The target is a calcium-mediated lectin domain-containing protein from an unclassified Photorhabdus.

Target sequence: MIKYKIINHHLISSVDPNVLGSDINIKCRGACGINNTGKHCFQLPQSIRFGLTAYVNSDVHQQTINVYIDDRLVDTLTGKGISHITDVKTYTSGTGKVCIEIIGEGKPCKLRYAYNTLETKPGSAIIGANNGSNDNYDDSVVVLNWPLS

Starting minibinder: EERRLEIMKEHAKQIYEFFFFINGPPPDSDDDDEATERMIRFFMQFFRAQFKLNGLPARSDRELMELVREVLGIQ

Predicted complex (target, then binder):
């Protein structure tokens, strides 16, 4: 066990750690999953300030990241290139519905996501995007995290 | 300030576990030096961003690397 890693929000400690190779999202009951529509919505705490960090890792496809809060497009972020953070932003969550849409060269990306919230209240919501050409979900990565201060 | 640092470390650990979900095997594989370097680069940039987001003074690359080593469990 790597110390300092607590991601057991849905991985109960006695759950089989040999889930590798089974490719089952059963262990991710609402905390992580796959989204093939290109847009995923998280329910954050309402009326909070949260950070958004956008990372791009494709020098072939421009990544477009649309940020929706309460179903209203509040920002469009673009980036291209290998392995760098292109944007660091702060938003307020409104009623808490925060959606991220990721598009690679005009096509919706396949997404993998996680939502990490603990009763102790530092939380994160994370998306990795696949433009459709390989098995990697890091063509862009978007991290939402709270509280900030 | 220490509470904010611990929150930043917790967020980094949550992201680190997510990278296993999206990228597969742990970054300590001998034949994944490039993947390890990308991971370190990501977390260096992530911590730099987090100090900015939390309104804290910027940290040197050396200080950021110490945080990255702590979170990733590398020397």
């Amino acid at each position: 066990m790597i110390k300092y890693k607590i991601i057991n929000h849905h991985l109960i400690s006695s759950v089989d750690p040999n889930v590798l190779g089974s490719d089952i999202n059963i262990k991710c009951r609402g905390a992580c999953g796959i989204n093939n529509t290109g847009k995923h919505c998280f329910q954050l705490p309402q009326s909070i300030r949260f950070g958004l960090t956008a990372y791009v890792n494709s020098d072939v496809h421009q990544q477009t990241i649309n940020v929706y809060i309460d179903d209203r497009l509040v920002d469009t972020l673009t980036g291209k290139g290998i392995s760098h953070i292109t944007d660091v932003k702060t938003y307020t969550s409104g009623t808490g519905k925060v959606c991220i849409e990721i598009i690679g060269e005009g096509k919706p990306c396949k997404l993998r996501y996680a939502y990490n919230t603990l009763e102790t209240k530092p939380g994160s919501a994370i998306i990795g995007a696949n433009n459709g050409s390989n098995d990697n979900y890091d063509d862009s990565v978007v991290v939402l995290n709270w509280p900030l201060s | 300030e220490e509470r904010r640092l611990e929150i930043m470390k917790e967020h980094a650990k949550q992201i680190y576990e997510f990278f296993f979900f999206i990228n597969g095997p742990p970054p300590d594989s001998d034949d994944d030096d490039e993947a390890t370097e990308r991971m370190i680069r990501f977390f260096m940039q992530f911590f730099r961003a987090q100090f900015k987001l939390n309104g804290l003074p910027a940290r040197s690359d050396r200080e950021l690397m110490e945080l990255v080593r702590e979170v990733l469990g590398i020397q």

Every structure and binding outcome here is a computer prediction, not a measurement.

Round 1 sets E10R+F42I against the starting sequence: predicted binding is weaker. Binder position 10 still rests on target P122, and position 42 on target Y55. Reversing a charge or losing an aromatic ring could be costly, but the largely preserved contacts do not settle the cause. The start remains the parent sequence.

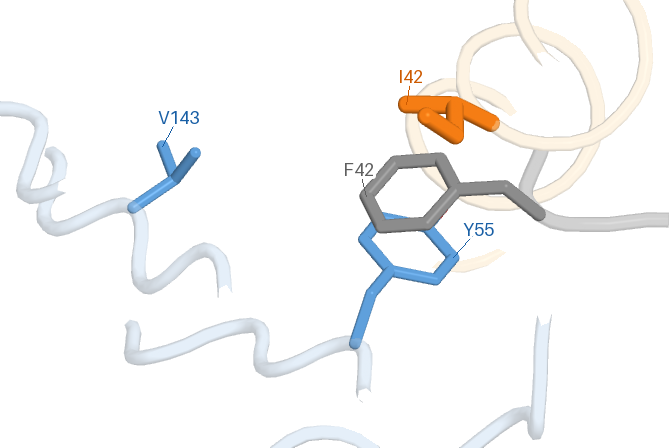
F42I with target Y55 and V143, showing the old side chain in gray, the new in orange and target residues in blue. Throughout, dashed lines are the polar contacts of just the one model drawn; some don't hold up in repeat predictions, and the text doesn't count them.

In round 2, the K13R+F21W variant is predicted to associate more readily than the parent sequence. Binder position 13 has no lasting contact either way. W21 keeps the phenylalanine's contacts with target C32, G33 and R112, reaches I34, and hydrogen-bonds to the backbone of G33 and Y113. A larger ring with an NH donor plausibly suits this site, although neither edit is tested alone. Both are carried forward.

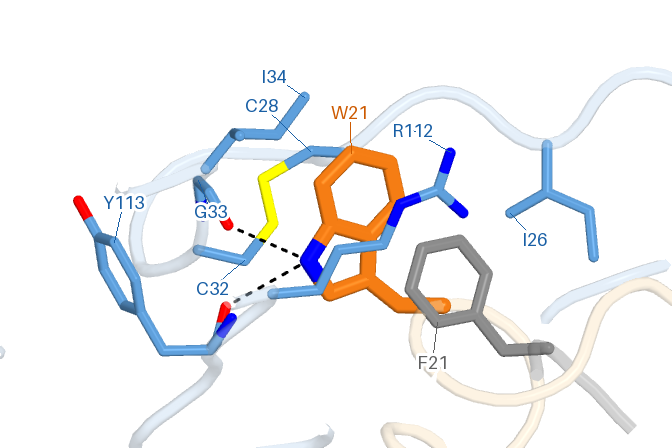
F21W among target C32, G33, I34, R112 and Y113.

For round 3, D30E+D33N, the model reports essentially unaltered binding. Neither binder position steadily touches the target before or after, which probably explains the indifference. The parent sequence stays.

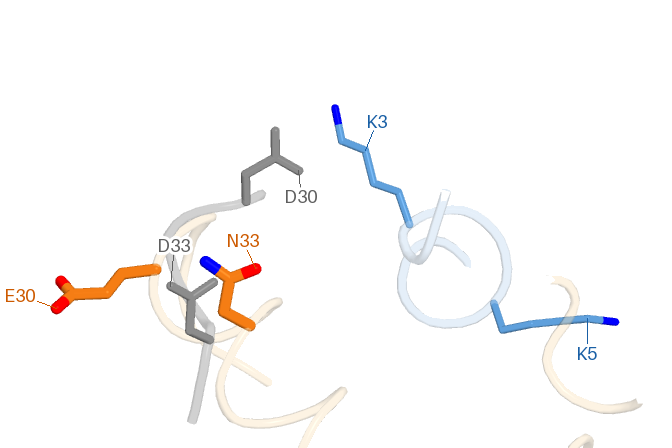
D30E+D33N with target K3 and K5.

In round 4, H11L+I22V is predicted to be binding-neutral. Leucine gives up the histidine's hydrogen bonds to target G123, N145 and W146 and lies against V143 and N145. The shorter valine keeps target R112 and Y137 but loses I126 and G128. The binder shifts, and its E10 forms a salt bridge with target R29, perhaps offsetting the losses. Neither edit is kept.

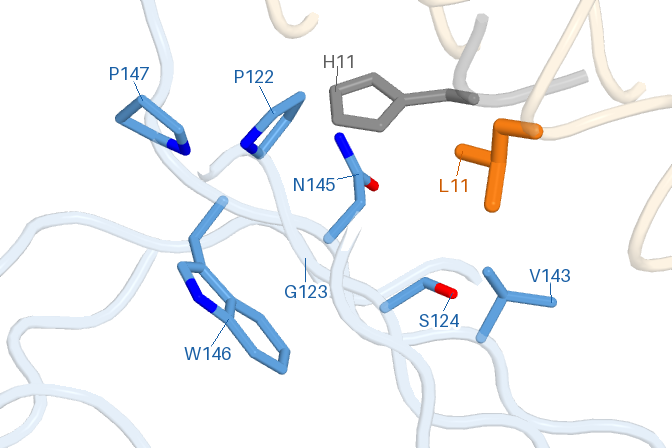
H11L with target P122, G123, V143, N145 and W146.

Round 5 compares E17R+N23Y with the parent sequence: predicted binding is stronger. Binder position 17 trades contact with target L11 for a backbone-to-backbone hydrogen bond with S13, a bond that does not itself require arginine. Where binder N23 only grazes target Y137 and D138, tyrosine lies against D138 and V141. Its ring may cover more surface, but the two contributions cannot be separated. Both edits join the parent sequence.

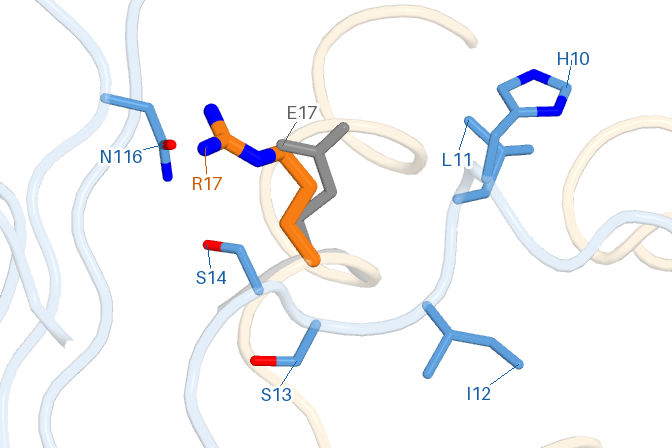
E17R with target L11, I12, S13 and S14.

In round 6, the F20R+D31E variant is expected to associate about as readily as the parent sequence. Binder F20 leans on target P17, whereas arginine only brushes target L11 and I12. Binder loop position 31 has no steady partner in either form. The ring's contact appears dispensable, and the parent sequence is retained.

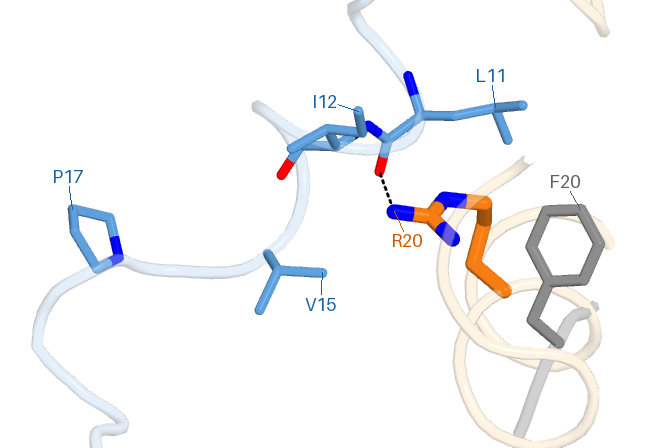
F20R with target L11, I12, V15 and P17.

For round 7, Q14D+F20R, the model returns about the same binding. Binder Q14 hydrogen-bonds to the backbone of target P122 and S124 and to the S124 side chain. The shorter aspartate keeps only the last of these bonds, but pairs with target R29 in a shifted pose. That salt bridge may compensate, while binder R20 merely skims target I12. Both edits are dropped.

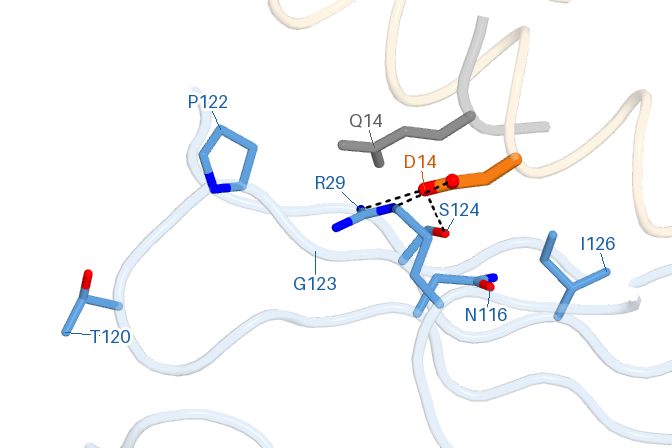
Q14D with target R29, N116, P122 and S124.

In round 8, H11T+Q14D is a predicted loss for binding. Threonine touches target N145 but makes none of the histidine's hydrogen bonds. Aspartate bonds to target N116 and S124, this time without a salt bridge. Both binder positions thus lose their bonds to the target backbone, plausibly with too little in return. The parent sequence stands.

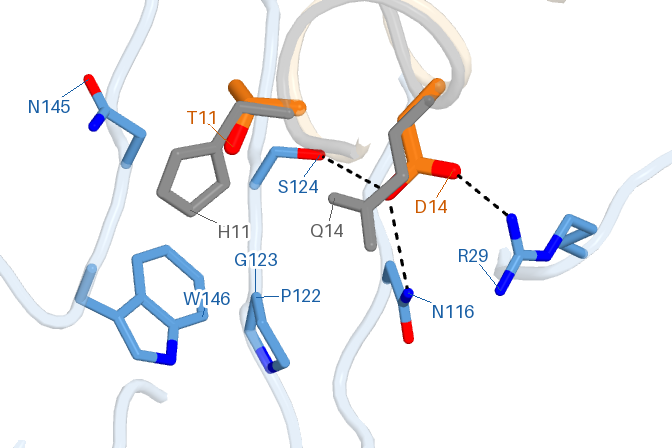
H11T+Q14D with target N116, P122, S124, N145 and W146.

Round 9 tests Q14Y+I15W against the parent sequence: predicted binding is far weaker. Tyrosine bonds to the backbone of target Y115 and N116 instead of P122 and S124. Tryptophan keeps target I126 but exchanges V143 for V141. Nearby, binder H11 loses target W146, and binder E10 loses target P122. Two bulky neighbors may disturb the seating of the first helix, though neither can be blamed alone. Both are discarded.

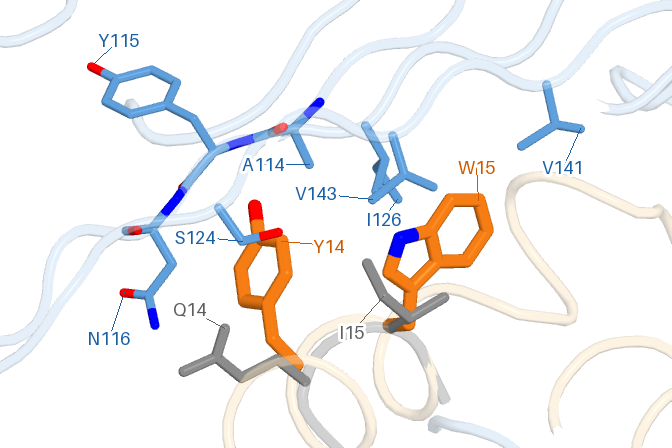
Q14Y+I15W with target Y115, N116, S124, I126 and V141.

In round 10, the I15V+P26A variant is predicted to associate about as readily as the parent sequence. Valine holds target V143 but no longer reaches I126, and binder loop position 26 has no steady contact before or after. A slightly smaller branched side chain seems acceptable at 15. Neither edit is adopted.

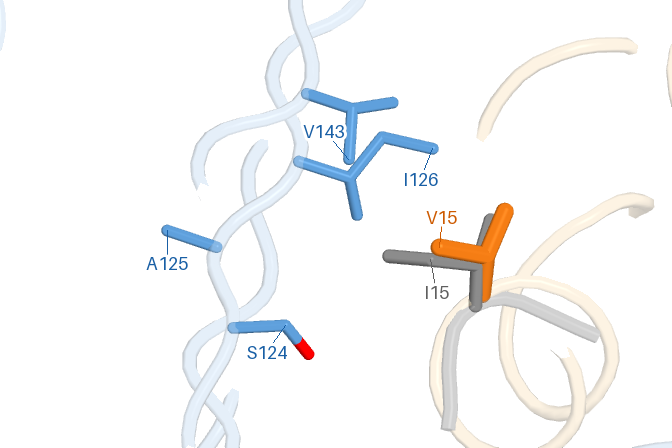
I15V with target S124, A125, I126 and V143.

For round 11, Q14D+D33P, the model indicates impaired binding. Binder D14 bonds to target N116 and forms a salt bridge with K121, but the glutamine's bonds are gone, and binder H11 loses its bonds to target N145 and W146. Proline removes the contacts of binder D33 with target M1 and K3 and, lacking a backbone NH, might also unsettle the second helix. Either edit could contribute, and neither is kept.

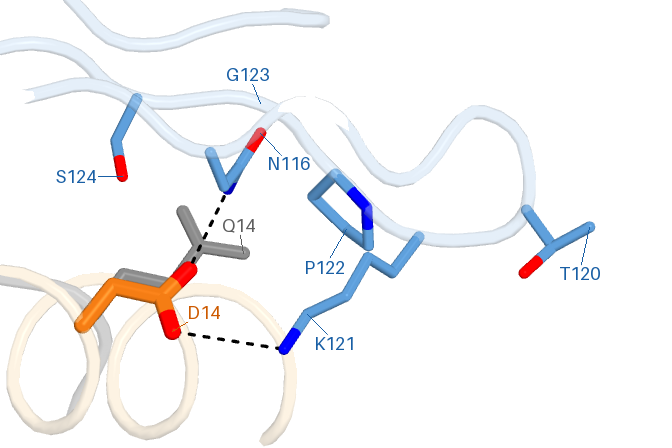
Q14D with target N116, K121, P122 and S124.

In round 12, I22V+Y23R is a computed loss for binding. Valine keeps target I126 and meets Y113 and I127, but gives up R112, G128 and V141. Arginine gains a salt bridge with target D138 and takes over a backbone bond to Y137, yet loses the tyrosine's contact with V141. The charge pair may not repay the lost nonpolar packing. The parent sequence is unchanged.

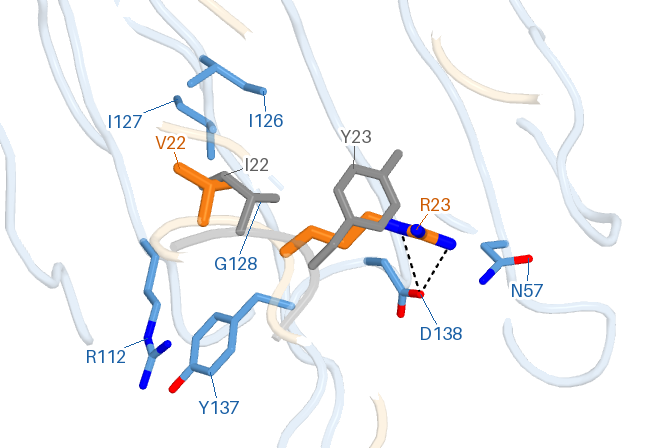
I22V+Y23R with target R112, I126, G128, Y137 and D138.

Round 13 weighs I7F+G24W against the parent sequence: predicted binding is weaker. Binder F7 adds target P147 to the existing P122 contact, while W24, despite its size, only grazes target R112 and N136. The contacts offer no clear explanation, though glycine may allow a turn after the first helix that tryptophan resists. Both edits are set aside.

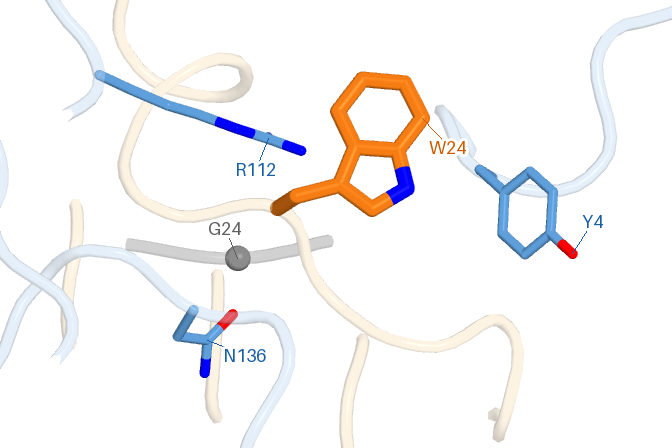
G24W with target Y4, R112 and N136.

In round 14, the F18I+K52I variant is expected to associate about as readily as the parent sequence. Binder I18 retains target A114 and N116 and swaps V15 and C32 for I126. Binder I52 settles against target V88, which the lysine hardly reaches. These nonpolar gains and losses may cancel, and the parent sequence stays.

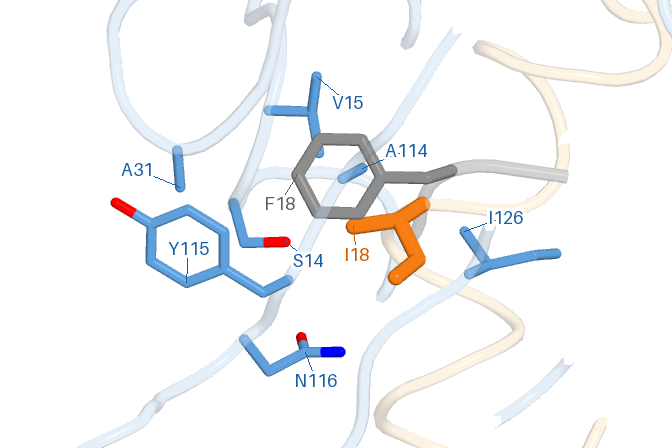
F18I with target V15, A114, N116 and I126.

For round 15, Y16M+Q50S, the model shows essentially unchanged binding. Methionine keeps target L11 but loses I12, and the short serine lacks the glutamine's hydrogen bond to target N145. Neither lost contact seems essential here. The edits are not carried forward.

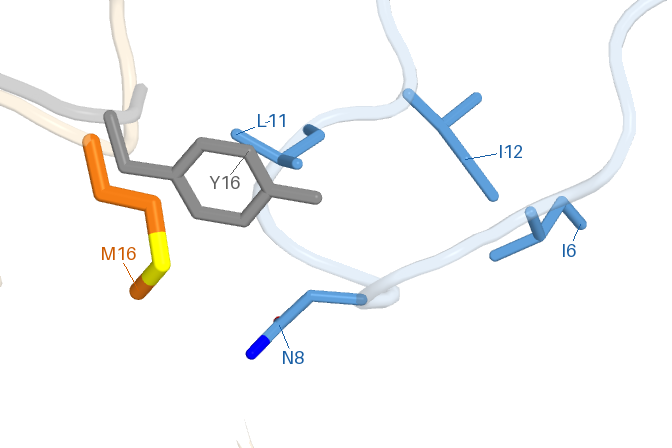
Y16M with target I6, N8, L11 and I12.

In round 16, I22T+I74P is a predicted loss for binding. Threonine touches target Y137 and makes a backbone hydrogen bond to R112, but abandons I126, G128 and V141. Near the binder's tail, proline touches target I7 in place of Y4, K5 and I6, and the whole pose moves. Lost hydrophobic packing at either site could be responsible. The parent sequence is retained.

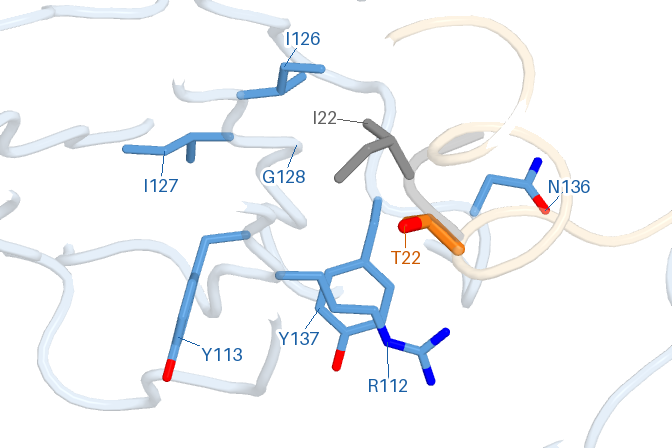
I22T with target R112, I126, G128 and Y137.

Round 17 sets Y23S+A49L against the parent sequence: predicted binding is weaker. Serine only brushes target N136 and D138, losing the ring's packing against D138 and V141. Leucine extends the alanine's contact with target V88 to T53 and I85. The missing ring may be the cost, echoing round 12, but crowding by leucine is also possible. Neither edit is kept.

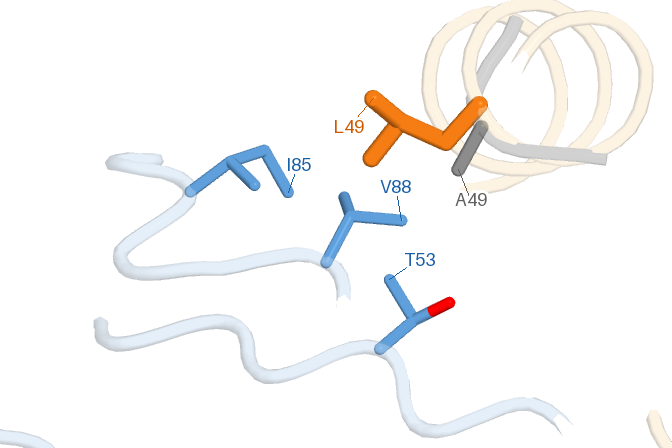
A49L with target T53, I85 and V88.

The best design comes from round 5. It carries K13R+E17R+F21W+N23Y and is predicted to bind far better than the start, with a confidently modelled interface.

Final sequence: EERRLEIMKEHARQIYRFFFWIYGPPPDSDDDDEATERMIRFFMQFFRAQFKLNGLPARSDRELMELVREVLGIQ

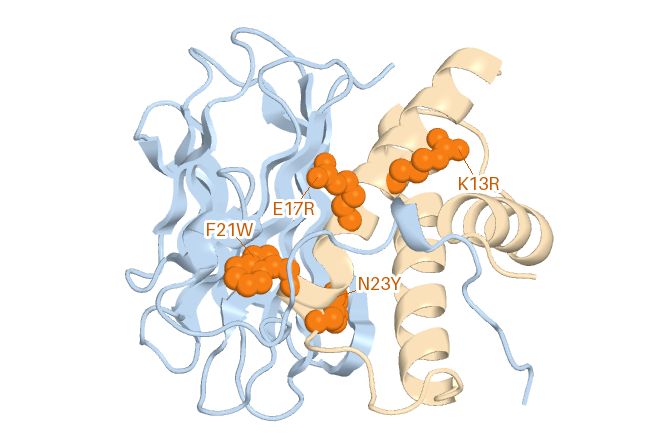
The final complex, with the target pale blue, the binder pale orange and the side chains of K13R+E17R+F21W+N23Y as orange spheres.

The predictions favor a binder whose first helix carries much of the interface and ends in large, mostly nonpolar side chains. Tryptophan at 21 covers target C32, G33, I34 and R112, isoleucine at 22 meets target I126, G128 and V141, and tyrosine at 23 lies on target D138 and V141. The two aromatics arrive alongside arginines at binder 13 and 17, so the evidence supports these edits as pairs.

Earlier in that helix, the predictions favor side chains that hydrogen-bond to the target backbone, as binder H11 and Q14 do, followed by a modest branched residue at 15 and a hydrophobe at 18. Leucine at 11 and aspartate at 14 are each tolerated only in a shifted pose with a new salt bridge to target R29. Further contacts come from binder F42 on target Y55, binder A49 and L53 on target V88, and binder I74 on target Y4, K5 and I6.

The changes to avoid, each seen only in paired edits, are added bulk at binder 14 and 15 together, short polar residues at both 11 and 14, threonine at 22, and arginine or serine at 23. Proline at 33 or 74 and the pairs E10R+F42I and I7F+G24W also accompany weaker predicted binding. An extra salt bridge or contact is no guarantee of a predicted gain when existing packing and hydrogen bonds are given up for it.